A surface built largely from β-strands, with threonine hydroxyls and charged groups lying among nonpolar side chains, poses a problem of compensation: a binder must replace the hydrogen bonds to water that it displaces while fitting closely enough to bury the greasy patches. Such a site is presented to a nanobody by the lipoprotein YgdI/YgdR-like SH3-like domain-containing protein of Enterobacteriaceae. All structures here are modeled, so every effect on binding is a prediction rather than a measurement.

Target sequence: MKKAHIFASLSFVTLLLTGCTTTYVMTTTSGSTIETQGKPEQDPGTGLTKYADAYGYHRVIKSSDVKQIDKGKTVLTW

Starting nanobody: EVQLVESGGGVVQPGGSLRLSCVASRITVEKNIMAWYRQTPGNQRDWLATITISGYKNYADSVKGRFTVSRDNAKNTVYLQMNSLRPEDTALYYCRDDRHNYWGQGTLVTVSS

Predicted complex (target, then binder):
Amino acid sequence: MKKAHIFASLSFVTLLLTGCTTTYVMTTTSGSTIETQGKPEQDPGTGLTKYADAYGYHRVIKSSDVKQIDKGKTVLTW
Amino acid sequence: EVQLVESGGGVVQPGGSLRLSCVASRITVEKNIMAWYRQTPGNQRDWLATITISGYKNYADSVKGRFTVSRDNAKNTVYLQMNSLRPEDTALYYCRDDRHNYWGQGTLVTVSS
Repeated sequence: MKKAHIFASLSFVTLLLTGCTTTYVMTTTSGSTIETQGKPEQDPGTGLTKYADAYGYHRVIKSSDVKQIDKGKTVLTW
Repeated sequence: EVQLVESGGGVVQPGGSLRLSCVASRITVEKNIMAWYRQTPGNQRDWLATITISGYKNYADSVKGRFTVSRDNAKNTVYLQMNSLRPEDTALYYCRDDRHNYWGQGTLVTVSS
């Protein structure tokens, strides 16, 4: 079994694979809260961050508009 | 149509507490990101607190440690617990669904001695 195959599958999961229970929360510079499905992908070459929003839509935001990214967990729910 | 009805406002002394309620219709608070805002005359609405679908809670620096957002999914209601109230907290308070342009009528909070 090659570790590279397993690792590559996990990398794909962070952007598109639904079924991960890990959410992230981006706080914008304007104070808005964006919850994501999976880890946002920041691209320093373009200055853009791609993400799947809490409703499943793929979105793009300027990386400069993102103040903070926190890893979300179900333990933080009511 | 989606409706958000805020209540629980009133007159309270400095240092006091209030709990605001926002009852939603035609949307489910558990499946939407919900937020609280406030507005004073002549100013823009200021964001205060957000509760996400997963239950993550986020706060503006001005209210962190004093205000707590929560929800009761069985009652389809979002709450804002406001403690250690100050005269500058006097405002009209609104809840809002993050993805839609639905605002309620607001509930007035007056903090005065």

Numbering is sequential along each chain, not by an antibody scheme. Initially, the binder's CDR2 meets target Val25, Thr27, Thr33, Glu35 and Asp70, all three CDRs reach the target's loop residue Tyr55, and framework Trp47 rests on target Gly31. Each variant carries substitutions in the binder and is compared with the template, the best design up to that point.

## Variant 1: T50N and R99I

Binder Thr50 in CDR2 lies against target Thr33, and Arg99 in CDR3 against target Tyr55. Substituting both is expected to reduce affinity. The variant has no reliable docked position; a short, branched isoleucine may fail to reach the ring as arginine does.

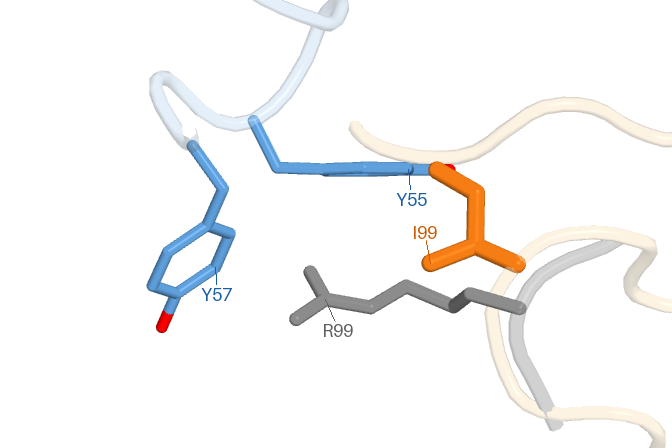
R99I near target Tyr55 and Tyr57, overlaid on the template's pose, with the old side chain gray, the new one orange and target residues blue. Only one of the repeated predictions is pictured each time, with dashes for its possible hydrogen bonds; the text counts only contacts that most of the models share.

## Variant 2: E30L and Y56T

In CDR1, Glu30 has no lasting contact, whereas CDR2's Tyr56 covers target Val25 and hydrogen-bonds to target Asp70. The pair is predicted to be deleterious. Its binding mode is uncertain, but threonine is plausibly too short to span both partners.

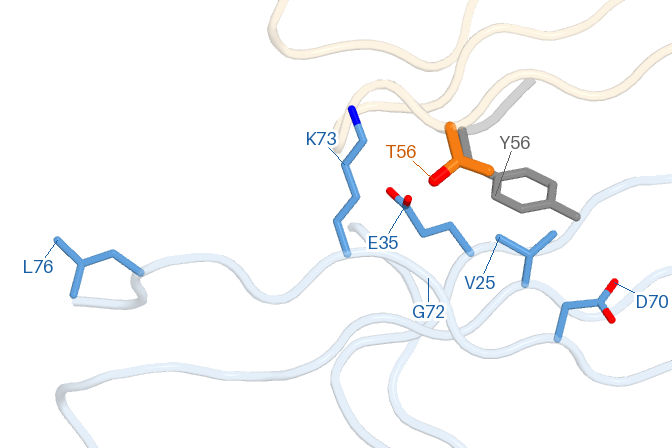
Y56T with target Val25, Asp70, Gly72 and Lys73.

## Variant 3: E30L and I53Y

E30L now accompanies a substitution at CDR2's Ile53, which hydrogen-bonds through its backbone to target Glu35 and leans on target Tyr55. This variant is predicted to bind worse, and the starting design remains the template. No dependable pose emerges. A second ring may crowd Tyr55, although E30L could also contribute.

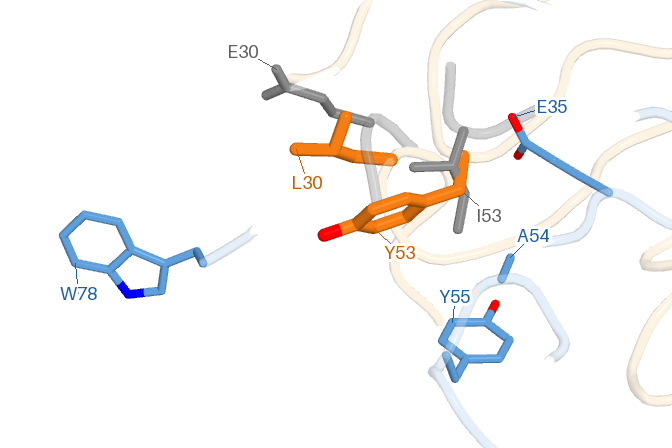
I53Y and E30L with target Glu35, Ala54 and Tyr55.

## Variant 4: S54T and N101D

Ser54 in CDR2 hydrogen-bonds to target Glu35 through both backbone and side chain; Asn101 in CDR3 has no steady partner. Together the substitutions are expected to enhance affinity, and the variant becomes the template. Thr54 keeps both bonds, nestles against Glu35 and adds a backbone bond to target Lys73. Its methyl group may improve the fit, though Asp101, which also lacks steady contacts, could act indirectly.

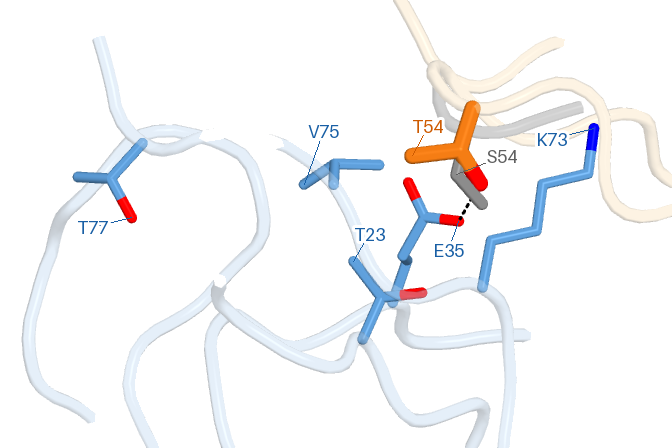
S54T with target Glu35, Lys73 and Val75.

## Variant 5: N58H and R99V

Asn58 in CDR2 hydrogen-bonds to target Thr27 and Thr33, while Arg99 adjoins target Tyr55. Replacing them is predicted to be strongly deleterious. The complex cannot be modeled with confidence. Histidine may not reproduce the amide's two bonds, and valine offers little reach.

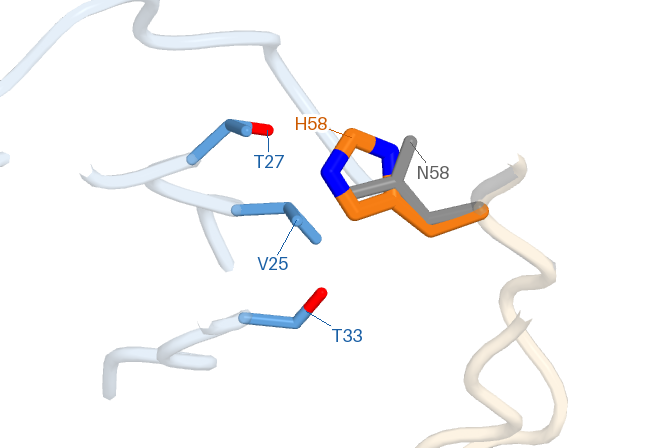
N58H overlaid on the template's pose, with target Val25, Thr27 and Thr33.

## Variant 6: T52A and I53L

CDR2's Thr52 presses against and hydrogen-bonds to target Glu35; its neighbor Ile53 contacts target Glu35 and Tyr55. The variant is predicted to bind much worse. Its placement is unresolved, but alanine necessarily removes a hydroxyl that served the glutamate.

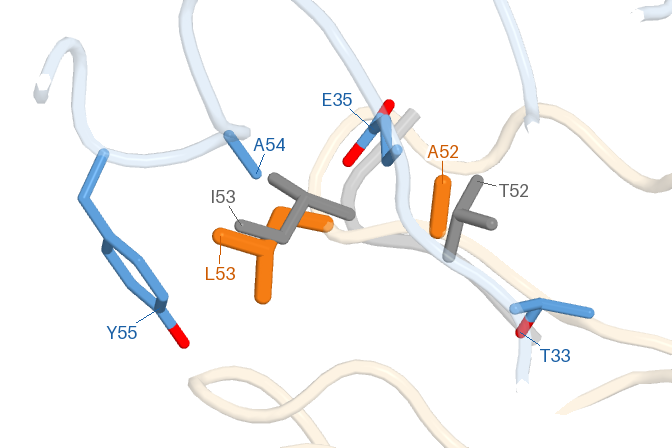
I53L and T52A with target Thr33, Glu35, Ala54 and Tyr55.

## Variant 7: N32T and T50S

Asn32 in CDR1 only grazes target Tyr55, and Thr50 touches and now hydrogen-bonds to target Thr33. This pair is predicted to be beneficial and is carried forward. Both new residues preserve those contacts. Elsewhere, binder Ile33 gains contact with target Thr33 and Ile34, and Trp47 with target Thr27, while binder Asp98 leaves Tyr55. Removing a methyl at position 50 may let the surfaces settle closer, although N32T could share the credit.

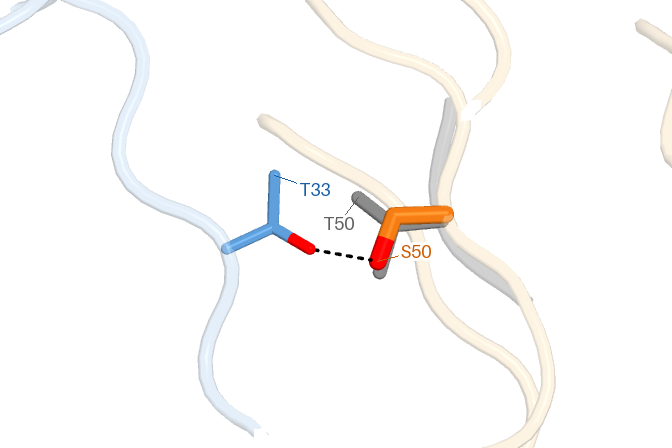
T50S beside target Thr33.

## Variant 8: I53A and T54S

Ile53 lies against target Ala54 and Tyr55, and Thr54 bonds to target Glu35 and Lys73. Trimming both is expected to reduce affinity sharply. No trustworthy pose remains, perhaps because so much nonpolar surface is removed from adjacent positions.

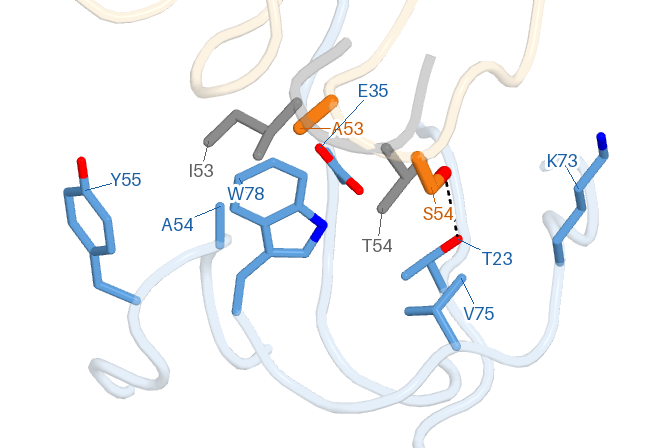
T54S and I53A with target Glu35, Ala54, Tyr55 and Lys73.

## Variant 9: K31R and S50T

Lys31 in CDR1 brushes target Tyr55, and Ser50 hydrogen-bonds to target Thr33. The resulting variant is predicted to bind far worse. Arg31 and Thr50 retain the local contacts, yet binder Ile33 loses its packing against target Thr33, Ile34 and Glu35. This mirrors variant 7 and supports the inference that the methyl holds the surfaces apart, though neither variant isolates it.

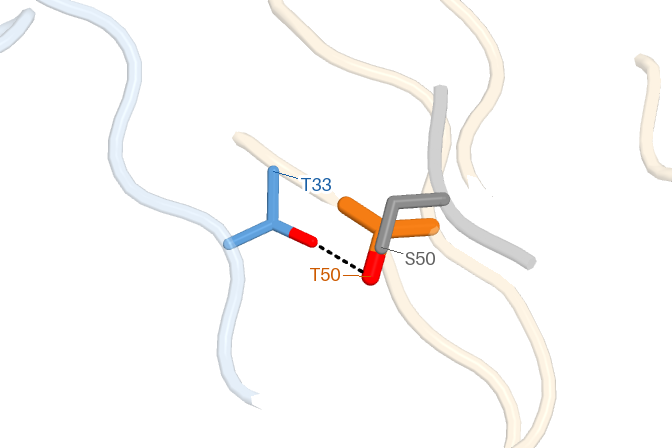
S50T beside target Thr33.

## Variant 10: Y56W and N58F

Here Tyr56 rests on target Val25 and Gly72, while Asn58 touches Val25 and bonds to target Thr27 and Thr33. Enlarging both is predicted to be highly deleterious. The docking is uncertain; phenylalanine cannot supply the amide's hydrogen bonds, and two bulkier rings may compete for space.

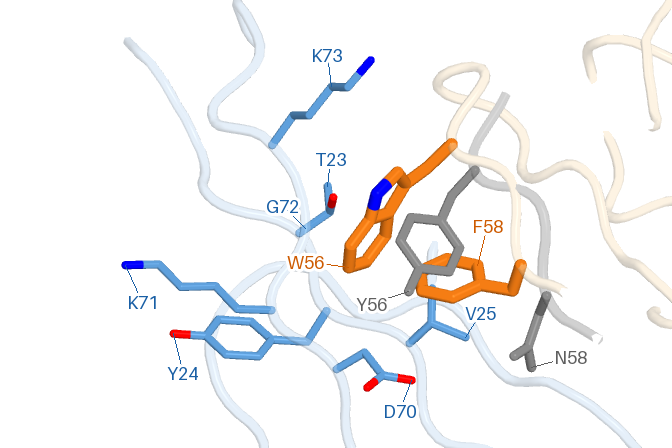
Y56W and N58F with target Val25, Asp70 and Gly72.

## Variant 11: T32A and I33T

In CDR1, Thr32 skims target Tyr55, while Ile33 bonds to that residue through its backbone and covers target Thr33, Ile34 and Glu35. These substitutions are expected to reduce affinity greatly. Ala32 still skims Tyr55, but the binder's new Thr33 keeps only target Thr33. Trp47 loses target Thr27, although Asp98 regains Tyr55. The smaller, more polar residue at position 33 probably fills the space poorly.

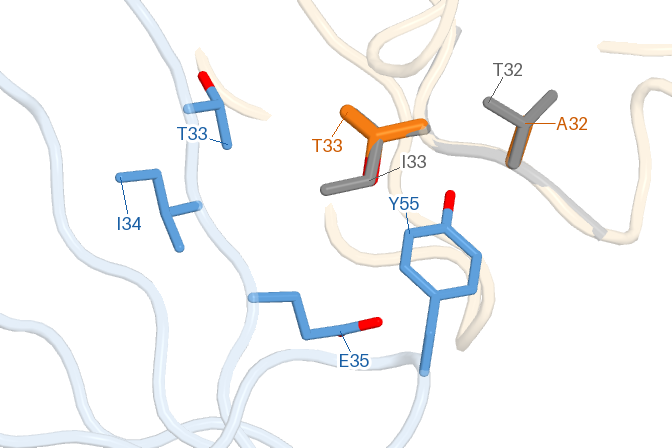
I33T and T32A with target Thr33, Ile34, Glu35 and Tyr55.

## Variant 12: G55D and Y56L

CDR2's Gly55 sits at the edge of target Lys73, and Tyr56 lies over target Val25 and Gly72. The variant is predicted to bind much worse and has no well-defined pose. Although aspartate might pair with the lysine, the loop may need glycine's flexibility, and leucine lacks tyrosine's flat ring and hydroxyl.

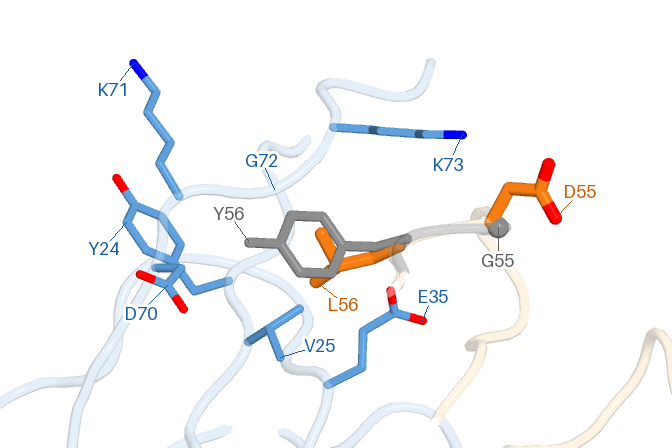
Y56L and G55D overlaid on the template's pose, with target Val25, Asp70, Gly72 and Lys73.

## Variant 13: I53L and K57L

Ile53 meets target Ala54 and Tyr55 and makes a backbone bond to target Glu35; Lys57, also in CDR2, has no consistent partner. The variant is predicted to bind better and becomes the template. Leu53 keeps the same partners and Leu57 gains none, so the contacts do not explain the gain. Since leucine is tolerated here, T52A becomes the likelier cause of variant 6's decline.

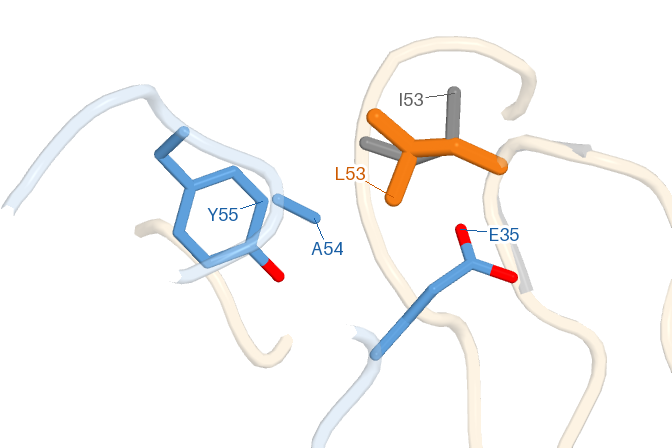
I53L with target Glu35, Ala54 and Tyr55.

## Variant 14: T32Y and T54G

Thr32 has marginal contact with target Tyr55, whereas Thr54 engages target Glu35 and Lys73. A large reduction in affinity is expected from this pair. The model gives no secure arrangement. Glycine forfeits the side-chain bond to Glu35 and may loosen the loop, while tyrosine may crowd CDR1.

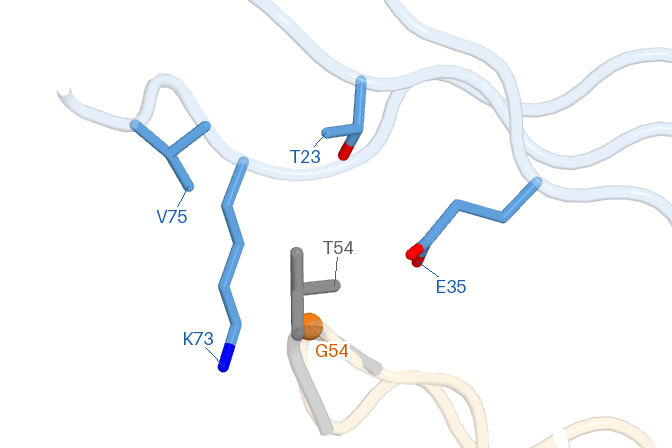
T54G with target Glu35, Lys73 and Val75.

## Variant 15: S50N and N58M

Ser50 and Asn58 both hydrogen-bond to target Thr33, and Asn58 also to target Thr27. Their replacement is predicted to be severely deleterious, leaving the binding mode undetermined. Methionine is a poor hydrogen-bonding partner, and asparagine may be too large for position 50.

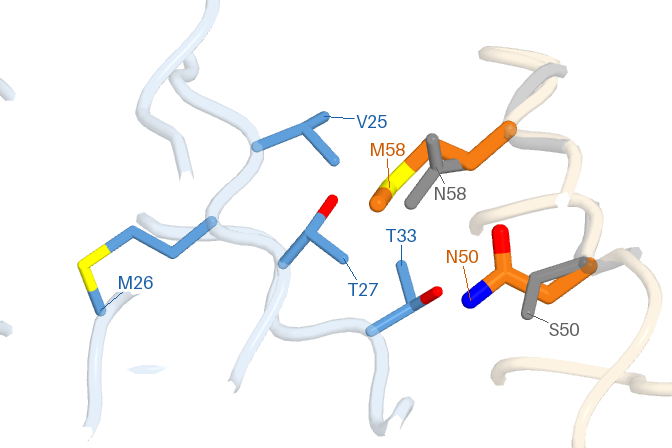
N58M and S50N overlaid on the template's pose, with target Val25, Thr27 and Thr33.

## Variant 16: T32R and T52S

Thr32 lies at the fringe of target Tyr55, and Thr52 both touches and bonds to target Glu35. This variant is predicted to bind far worse and cannot be placed reliably. Serine retains a hydroxyl, so the lost methyl, the bulky arginine or both may be responsible.

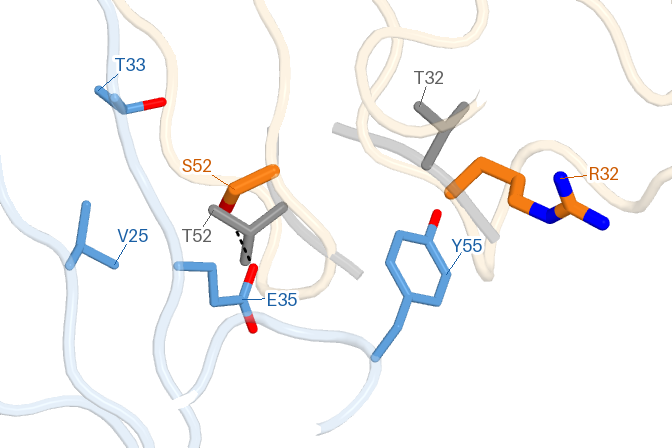
T52S and T32R with target Thr33, Glu35 and Tyr55.

## Variant 17: L53I and Y56E

Leu53 abuts target Ala54 and Tyr55, while Tyr56 contacts target Val25 and bonds to target Asp70. The combination is expected to reduce affinity markedly. No convincing pose is obtained. Earlier templates accommodate Ile53, so suspicion falls on glutamate, which removes the ring and could repel Asp70.

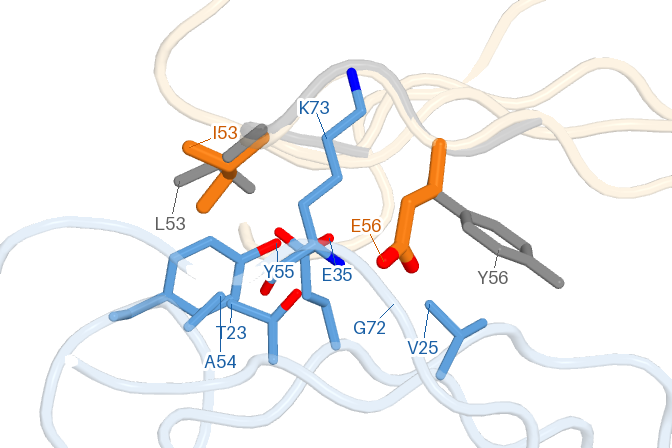
Y56E and L53I overlaid on the template's pose, with target Val25, Glu35, Ala54 and Tyr55.

## Variant 18: Y56R and R99F

Tyr56 bridges target Val25 and Asp70, and Arg99 flanks target Tyr55. Substituting both is predicted to be strongly deleterious, and the template stands. The pose is again uncertain. Arginine could in principle pair with Asp70 and phenylalanine stack on Tyr55, but complementary chemistry may not make up for altered shape.

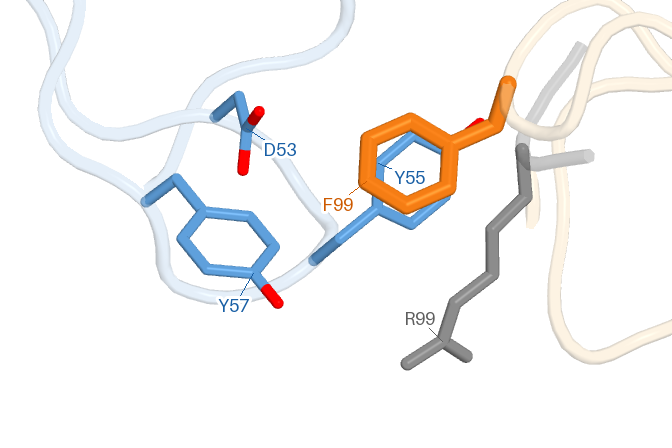
R99F overlaid on the template's pose, with target Asp53, Tyr55 and Tyr57.

## What the target favors

The best design is variant 13, which accumulates N32T, T50S, I53L, S54T, K57L and N101D. It is predicted to bind far better than the start, with a confidently modeled interface.

Final nanobody: EVQLVESGGGVVQPGGSLRLSCVASRITVEKTIMAWYRQTPGNQRDWLASITLTGYLNYADSVKGRFTVSRDNAKNTVYLQMNSLRPEDTALYYCRDDRHDYWGQGTLVTVSS

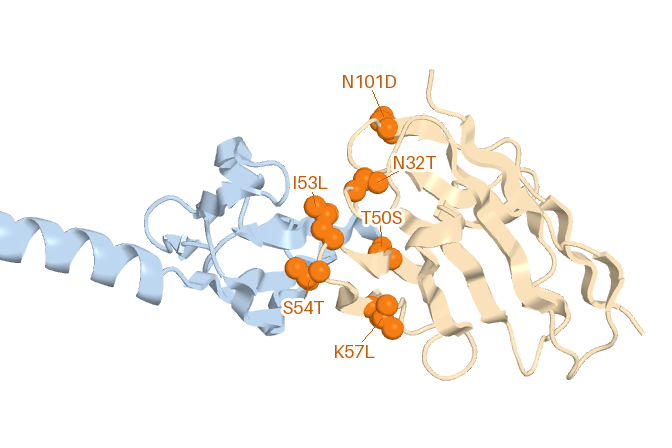
The final complex, with the target pale blue, the binder pale orange and side chains that differ from the start as orange spheres.

The predictions favor a CDR2 that presents compact polar groups to the target's strands: threonines at binder positions 52 and 54 around target Glu35, serine at 50 against target Thr33, and asparagine at 58 between target Thr27 and Thr33. Nonpolar contact comes from binder Ile33 over target Thr33 and Ile34, a branched aliphatic residue at 53 against target Ala54 and Tyr55, and Trp47 over target Thr27 and Gly31. Binder Tyr56 supplies both a ring for target Val25 and a hydroxyl for target Asp70. At the margins, binder Arg99 and Asp98 engage target Tyr55, and framework Asp61 forms a salt bridge with target Lys67.

The predictions disfavor extra bulk at binder positions 32 and 50, smaller side chains at 33 and 52 to 54, and every tested replacement of Gly55, Tyr56, Asn58 or Arg99. Because substitutions come in pairs, each preference is an inference, but together they favor small adjustments of shape that preserve the existing hydrogen bonds.